Designing a minibinder for a ChrR-like cupin domain-containing protein from Rhodospirillales

Target sequence: MSITHHPTEATVLDHAAGRMHAATGAVVAAHLQACPQCRALARMGEAIGGSLLEALTPEAMAPDALAVAMALLDRPAPVPPAPPPPALLDGVELPRVVQRLAQRRGGLGRWRWLAPGIQRISLLPEPGARRDGTVLYLLKIAPGTAIPEHGHHGHEMVCVLAGSFTDALGQFRPGDLAETGPEVEHTPVADAGTSCICLSATDAPLRFRSRAARLMQSVMGY

Starting binder: MKSLVEQLMEYAKKYLEERIPGEVVSIDNFKMMKDGVYAQFRIYDVNGEERKLVMFIPKEELKS

The predicted pose of the binder on its target:
């Protein structure tokens, strides 16, 4: 019903300024689709940026400034982009950001097992693209499954798309965003009922403990 | 030869392709500075929302 977990204000403002990495920006975009309060903050950040631009004193007038201004006034109004076709994953409607990524790469790919009860679809970086350590993926966590502890050397953002999970910070339902830093240790558990599907971005590769690796190996033996 | 506006638009399009997918709609304003250009763009973001984005484009990215 209502969104109870949000990104920090700084994160929303970084998103509004276009400064976020594509992976974390996608998670924030998914949250903004569901959260009017954070959309309003992003709009405020945009308005502030525009006001600061108008206050700047130019170094010198551009030689063709009048011609440029006239060309801008004469441009036809752009047509809004067509909405992406609806895309369902396991009966769950995907946020627009995921739908557009799927369009760009020709599909989402397939669920891959990471561990018993945990599946992943990698979204970014795209195949063949330069790796910079930051990744975006979808997770599907079966009910009652704990997500194994992983490394603390980076930041993680998670937006719930379906189902829910619970950790020490509370329950995260569809639209909620969890933002965790390198020193936060938590053990999220998917709630009973349906699988928890979420969109996750990390600035470091996931590192599963040896128990998780052994569990994943036994599952892959199917 | 590309005009200043064309260069600014191309820079913004490349920038967005590398970050949050979106479409650059138009340039609404810009201010020439010693080291580059501050420009305000109107975009359609990944959610289909019209957004305003202010960027600084270093003069090294622009051709004279």
């Amino acid at each position: 019903m209502s969104i109870t977990h949000h990104p920090t204000e700084a994160t929303v403002l970084d998103h509004a300024a276009g400064r976020m990495h594509a992976a974390t920006g996608a998670v924030v975009a998914a949250h903004l689709q569901a959260c009017p309060q954070c959309r309003a903050l992003a709009r405020m950040g945009e308005a502030i940026g525009g006001s600061l631009l108008e206050a700047l004193t130019p170094e010198a007038m551009a030689p063709d400034a009048l011609a440029v201004a006239m060309a801008l006034l004469d441009r036809p109004a752009p047509v809004p982009p067509a909405p992406p076709p609806p895309a369902l994953l396991d009966g769950v409607e995907l946020p627009r950001v995921v739908q557009r990524l799927a369009q760009r790469r020709g599909g989402l790919g397939r669920w891959r097992w990471l561990a018993p009860g945990i599946q992943r679809i990698s979204l970014l970086p795209e195949p063949g693209a330069r790796r910079d350590g930051t990744v975006l993926y979808l997770l599907k966590i079966a009910p009652g499954t704990a997500i194994p502890e992983h490394g603390h050397h980076g930041h993680e953002m998670v937006c719930v798309l379906a189902g829910s999970f619970t950790d020490a910070l509370g329950q995260f339902r569809p639209g909620d965003l969890a933002e965790t830093g390198p020193e936060v240790e938590h053990t999220p558990v998917a709630d009973a009922g349906t699988s928890c599907i979420c969109l996750s971005a990390t600035d470091a590769p996931l590192r599963f403990r040896s128990r998780a690796a052994r569990l994943m190996q036994s599952v892959m033996g199917y | 030869m590309k005009s200043l506006v064309e260069q600014l638009m191309e820079y913004a399009k490349k920038y967005l392709e590398e970050r949050i997918p979106g479409e650059v709609v138009s340039i609404d304003n810009f201010k020439m500075m010693k080291d580059g250009v501050y420009a305000q763009f109107r975009i359609y973001d990944v959610n289909g929302e019209e957004r305003k984005l202010v960027m600084f484009i270093p003069k090294e990215e622009l051709k004279s």

All structures and binding outcomes here are computed predictions, not measurements.

1. The first design swaps binder tyrosine 44 to tryptophan and lysine 52 to arginine. Its complex is predicted to be tighter than the starting one. On the binder's second strand, Tyr44 rests against target Pro80 and Pro81. The larger Trp44 keeps these contacts, reaches Val79 and hydrogen-bonds to its backbone. Broad aromatic rings suit prolines, and position 52 hardly meets the target either way, so tryptophan is the likelier contributor. Both swaps enter the reference, the best design so far.

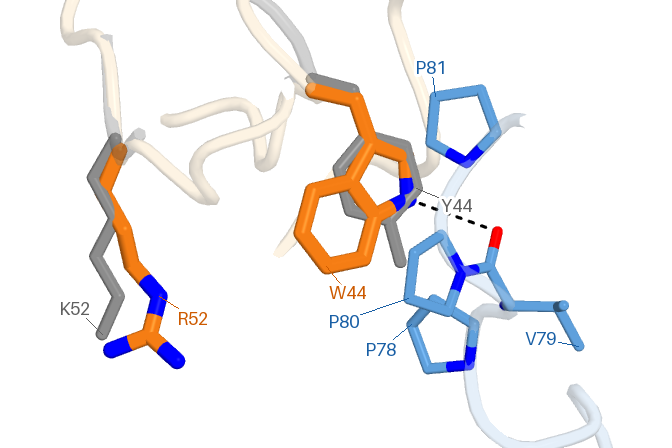
Tyrosine 44 to tryptophan and lysine 52 to arginine, with target Pro78 to Pro81; old side chains are gray, new ones orange and target residues blue. Dashes in these pictures mark polar contacts in a single prediction; the text counts only contacts that most of the models share.

2. Swapping tyrosine 38 to phenylalanine and asparagine 47 to alanine weakens predicted binding. Either ring at 38 lies against target Leu56. In a binder loop, Asn47 touches target Gln33 and hydrogen-bonds to the Ala29 backbone and, through its own backbone, to Arg96. Alanine loses these contacts, a plausible cause, and binder Glu49 also loses its salt bridge to target Arg39. The reference stands.

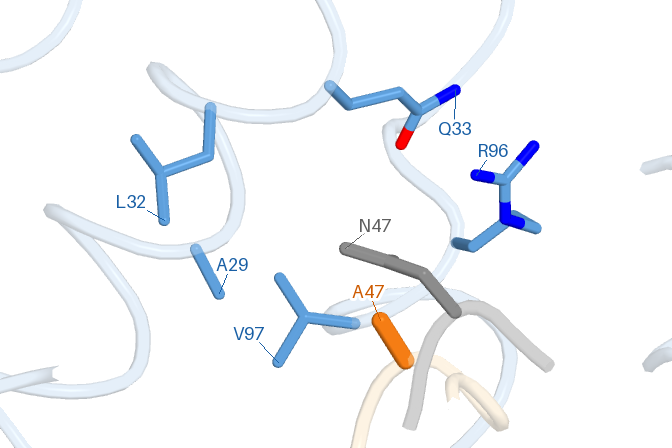
Asparagine 47 to alanine, with target Ala29, Gln33 and Arg96.

3. Given asparagine 47 to tyrosine and leucine 53 to arginine, the binder is expected to bind far worse. No reliable pose emerges, so we reason from the old contacts. Tyrosine may be too bulky for the site Asn47 fills, while arginine puts a charge where binder Leu53 meets nonpolar target Ala17. Neither swap is kept.

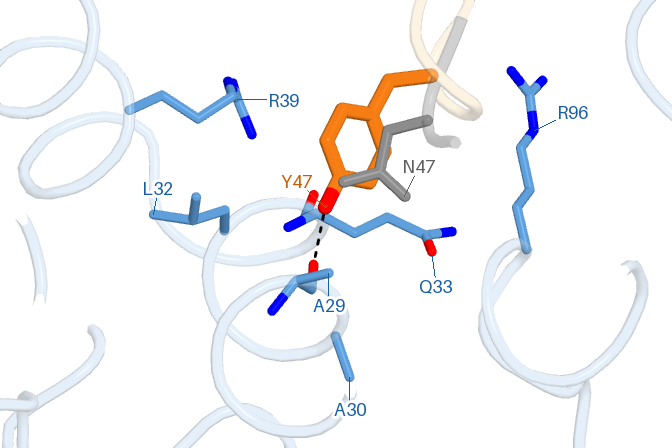
Asparagine 47 to tyrosine, with target Ala29, Gln33, Arg39 and Arg96.

4. With isoleucine 20 to glycine and glutamine 40 to leucine, the modelled complex is far weaker than the reference and has no dependable pose. Binder Ile20 has no consistent target contact, and Gln40 lies against target Leu53. Glycine could loosen the binder's loop, but the contacts do not explain so large a loss. Both are discarded.

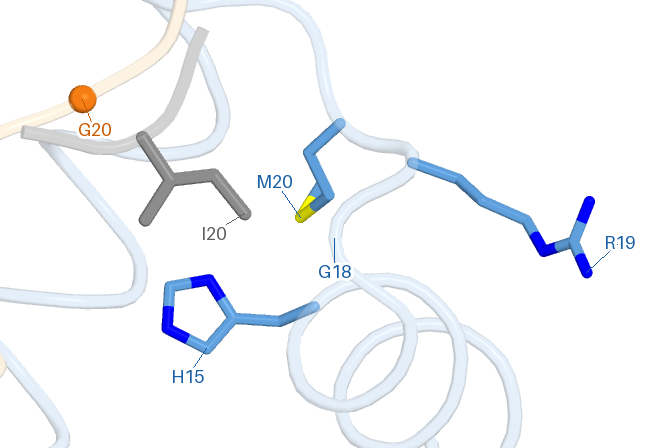
Isoleucine 20 to glycine, overlaid on the earlier pose, with target His15, Gly18, Arg19 and Met20.

5. Swapping arginine 19 to histidine, lysine 31 to histidine and glutamate 49 to arginine greatly weakens predicted binding, leaving the pose uncertain. Binder Arg19 only grazes the target, but Lys31, on the first strand, hydrogen-bonds to the backbones of target Leu53, Glu54 and Leu56. Histidine probably cannot reproduce that reach. Arginine at 49 also replaces salt bridges to target Arg39 and Arg43 with likely repulsion. The reference stays.

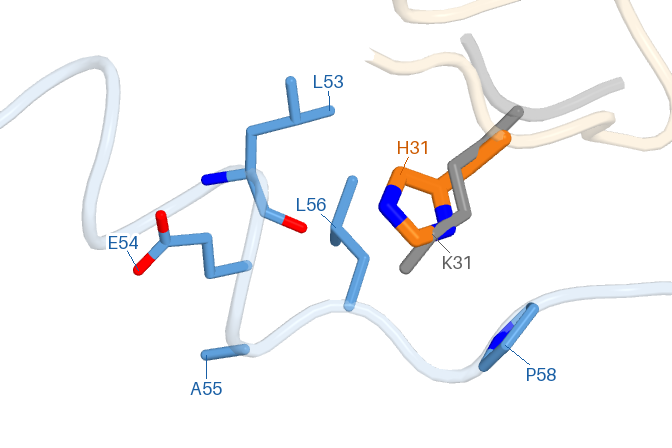
Lysine 31 to histidine, with target Leu53, Glu54, Leu56 and Pro58.

6. With lysine 34 to aspartate and asparagine 47 to serine, poorer binding is expected. The binder is not placed with any certainty. Aspartate brings a like charge near target Glu59, which Lys34 only brushes, and serine, though polar, may be too short to replace the asparagine's contacts. Neither carries forward.

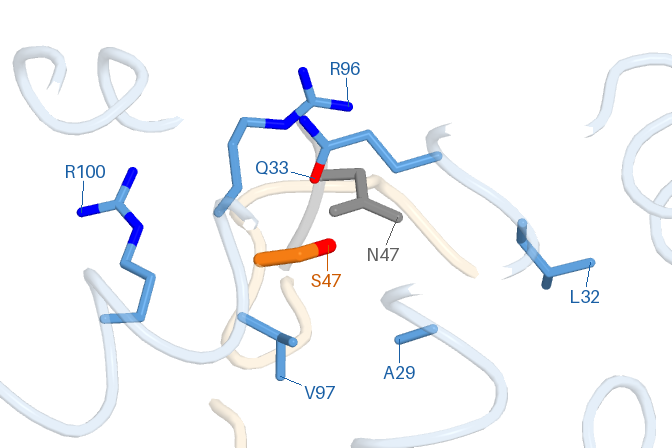
Asparagine 47 to serine, with target Ala29, Gln33 and Arg96.

7. The variant with leucine 53 to isoleucine and valine 54 to aspartate is predicted to bind less tightly than the reference. On the third strand, Ile53 preserves the contact with target Ala17. Asp54, however, largely gives up the valine's fit against target Gly49 and Leu53, probably because this nonpolar patch offers a carboxylate no partner. Both are dropped.

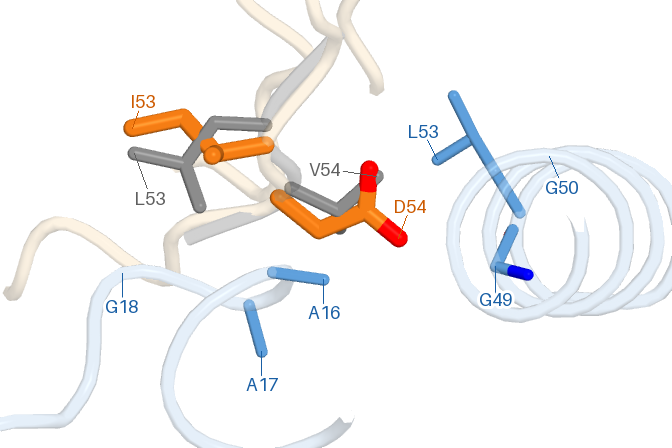
Valine 54 to aspartate and leucine 53 to isoleucine, with target Ala17, Gly49, Gly50 and Leu53.

8. Swapping arginine 19 to lysine, valine 25 to glutamate and glutamate 50 to aspartate leaves predicted binding about the same. Binder Lys19 gains a hydrogen bond to the target Met20 backbone, the Asp50 backbone bonds to target Arg43, and position 25 still touches target Pro78. Meanwhile, binder Trp44 loses its hydrogen bond to Val79. Gains and losses may cancel, and the reference remains.

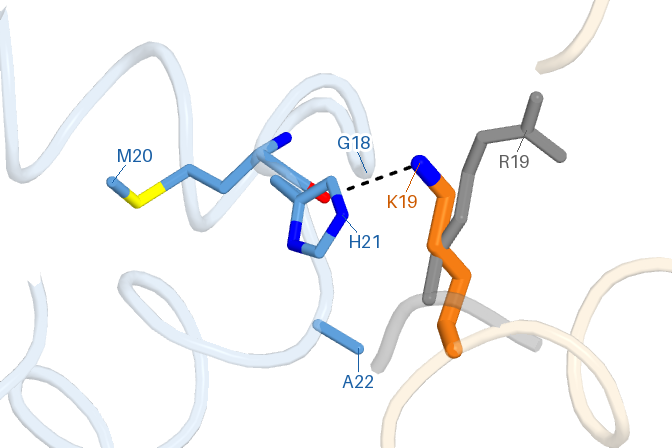
Arginine 19 to lysine, with target Gly18, Met20, His21 and Ala22.

9. Given arginine 19 to lysine, isoleucine 27 to phenylalanine and valine 46 to phenylalanine, the binder is expected to bind much worse. Its pose is unresolved. Lys19 is tolerated in design 8, so suspicion falls on the rings. They may crowd the sites where binder Ile27 meets target Leu72 and binder Val46 meets target Val97 and Arg100. None is retained.

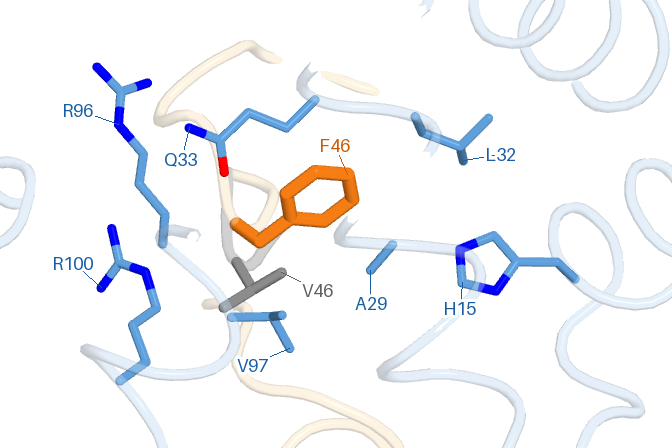
Valine 46 to phenylalanine, with target Arg96, Val97 and Arg100.

10. With lysine 31 to proline and asparagine 47 to leucine, the computed complex is far weaker and lacks a trustworthy pose. Proline removes the amine that bonds to the target backbone and may distort the binder's strand. Leucine is near asparagine in size, but its side chain cannot hydrogen-bond. Either could explain the loss, and neither is kept.

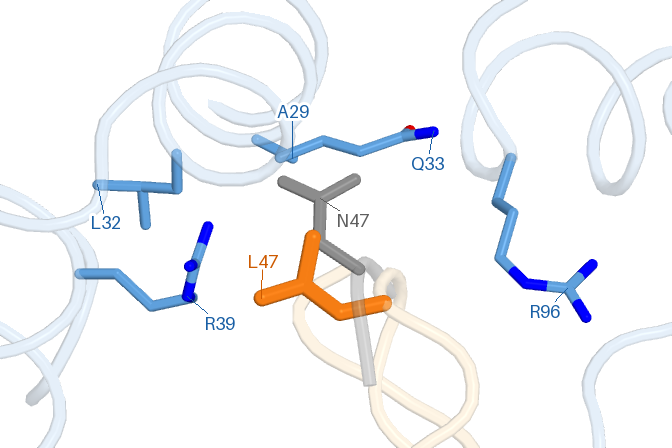
Asparagine 47 to leucine, with target Ala29, Leu32, Gln33 and Arg96.

11. Swapping tyrosine 15 to alanine and arginine 51 to methionine sharply weakens predicted binding, with no settled pose. In the reference, Tyr15 on the binder's helix touches target Gly18 and hydrogen-bonds to its backbone. Binder Arg51 hydrogen-bonds to target His15 and forms a salt bridge with Glu46. Both replacements remove the polar groups involved, so we cannot divide the blame. The reference holds.

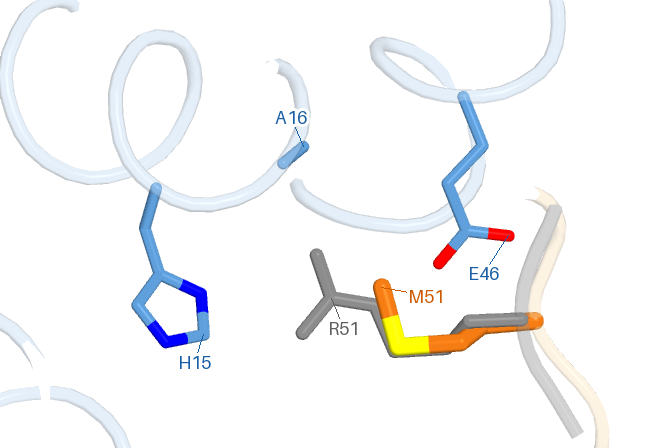
Arginine 51 to methionine, with target His15, Ala16 and Glu46.

12. Given proline 21 to phenylalanine and methionine 32 to valine, the binder is predicted to bind better. Pro21, in a binder loop, makes no lasting contact, whereas Phe21 settles against target Ala22, Ala26, Val97 and Leu101, and its backbone bonds to Arg100. Val32 gives up contact with target Ala62 but keeps the backbone-to-backbone bond with Glu59. Covering the nonpolar patch plausibly outweighs this and other losses, including binder Tyr15's bond to Gly18. This becomes the reference.

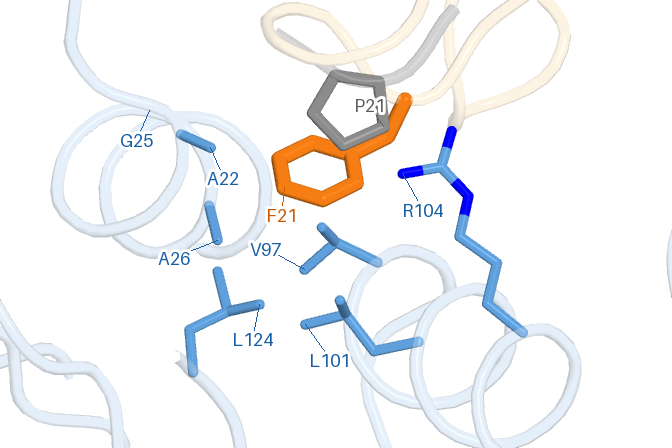
Proline 21 to phenylalanine, with target Ala22, Ala26, Val97 and Leu101.

13. The variant with tyrosine 38 to phenylalanine and valine 46 to alanine is predicted to bind about as tightly as the reference. Phe38 still meets target Leu56. Ala46 covers less surface than valine, but retains target Val97 and forms a backbone bond to Arg100. Tolerance of Phe38 here points toward Ala47 as the problem in design 2. The reference is unchanged.

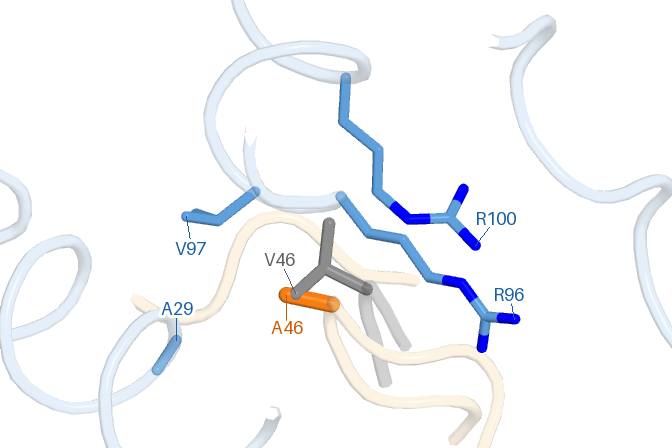
Valine 46 to alanine, with target Arg96, Val97 and Arg100.

14. Swapping glycine 22 to arginine, lysine 31 to valine and asparagine 47 to glutamate greatly weakens predicted binding. With no credible pose, there are several candidate causes. Arginine adds bulk and like charge near target Arg100, valine cannot supply the lysine's side-chain hydrogen bonds, and glutamate cannot donate one as asparagine does. All are set aside.

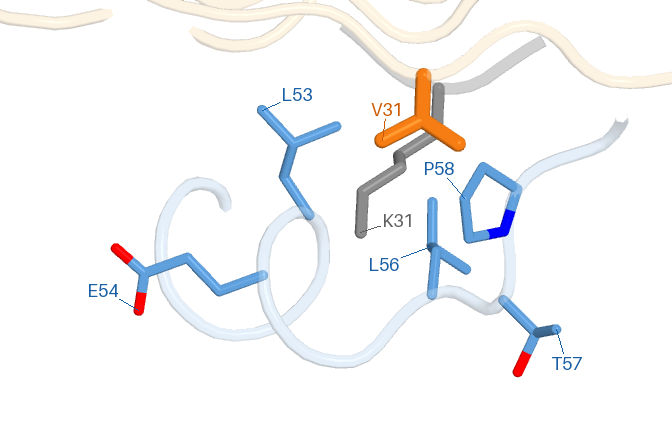
Lysine 31 to valine, with target Leu53, Glu54, Leu56 and Pro58.

15. With glutamine 40 to leucine and tryptophan 44 to tyrosine, much poorer binding is expected. Leu40 makes closer contact with target Leu53, but Tyr44 covers only Pro80 and Pro81, where tryptophan spans Pro78 to Pro81. Binder Asn47 also loses its hold on target Ala29 and Gln33. A new hydrophobic contact, then, does not guarantee a gain. The reference stays.

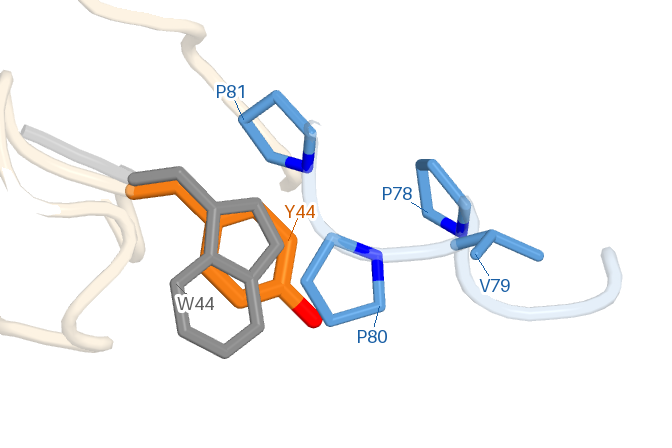
Tryptophan 44 to tyrosine, with target Pro78 to Pro81.

16. With tryptophan 44 to tyrosine and methionine 55 to phenylalanine, the modelled complex is weaker than the reference. Phe55 gains contact with target Gly18, but Tyr44 again covers less of the proline-rich loop, and Asn47 again loses its bond to Ala29. This supports tryptophan at 44. The steeper drop in design 15, together with design 4, also casts doubt on Leu40. Neither swap is adopted.

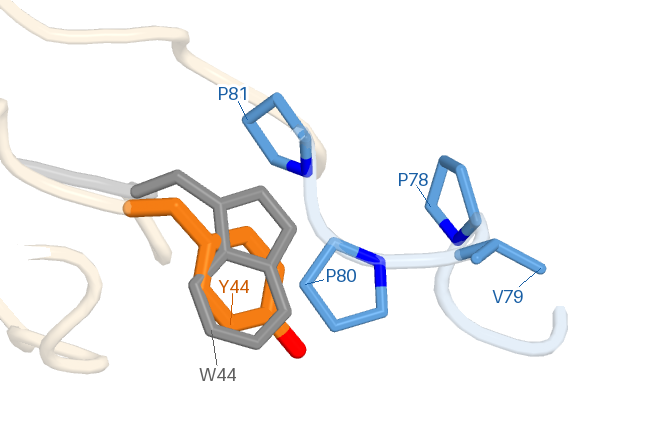
Tryptophan 44 to tyrosine, with target Pro78, Val79, Pro80 and Pro81.

17. Swapping methionine 9 to phenylalanine, isoleucine 20 to leucine and aspartate 28 to glutamate strengthens predicted binding. Position 9 has no regular target contact before or after, and Glu28 loses the aspartate's salt bridge to target Arg75. Unlike isoleucine, Leu20 nestles against target Ala22, Leu101 and Arg104. Binder Phe21 shifts from Ala22, Ala26 and Val97 to target His15, and binder Tyr15 regains its bond to Gly18. The loop's rearrangement may explain the gain, though no swap is isolated. All three join the reference.

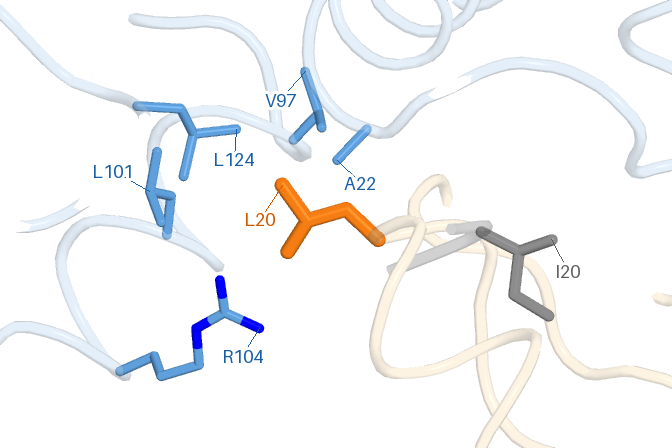
Isoleucine 20 to leucine, with target Ala22, Leu101 and Arg104.

18. Given valine 25 to alanine and isoleucine 27 to leucine, the binder is expected to bind much as before. Ala25 still touches target Pro78, and position 27 trades target Leu73 for Leu72, one nonpolar neighbor for another. A few added contacts elsewhere bring no clear benefit, and the swaps are not kept.

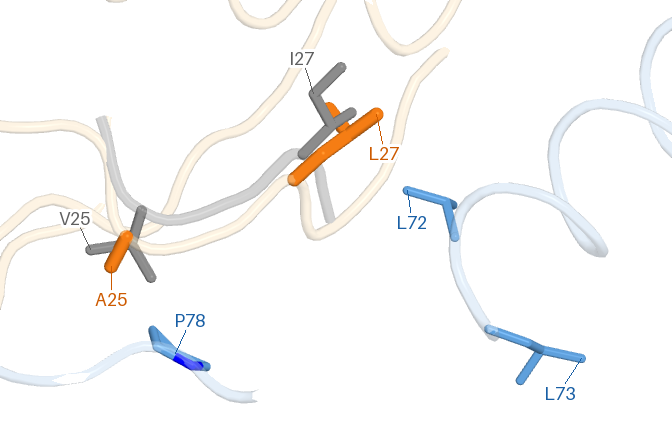
Valine 25 to alanine and isoleucine 27 to leucine, with target Leu72, Leu73 and Pro78.

The best overall is design 17, predicted to bind far better than the start, with a confidently modelled interface. It carries Phe9, Leu20, Phe21, Glu28, Val32, Trp44 and Arg52.

Final binder: MKSLVEQLFEYAKKYLEERLFGEVVSIENFKVMKDGVYAQFRIWDVNGEERRLVMFIPKEELKS

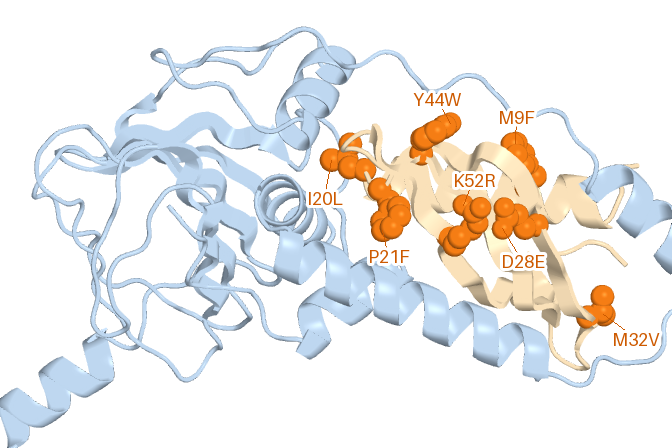
The whole final complex, with the target pale blue, the binder pale orange and side chains that differ from the start as orange spheres.

For this target, the predictions favor polar anchors supported by well-fitted nonpolar groups. Binder Lys31 supplies a long, flexible donor to the target backbone at Leu53, Glu54 and Leu56, and Asn47 a compact amide beside Ala29 and Gln33. Every design replacing either fares worse, although always alongside other swaps. The predictions also favor keeping binder Tyr15 at target Gly18, acidic Glu49 opposite Arg43, and basic Arg51 opposite Glu46.

The preferred nonpolar groups are binder Trp44 on the target's proline-rich loop, Leu20 against Ala22 and Leu101, and Phe21 beside His15 and Gly18. Binder position 25 appears permissive, 38 accepts either aromatic ring tried, and 27 and 46 seem to suit modest aliphatic side chains. Avoid, on this evidence, bulky rings at 27 and 46, charges at 53 and 54, glycine at 20, leucine at 40 and a reversed charge at 49.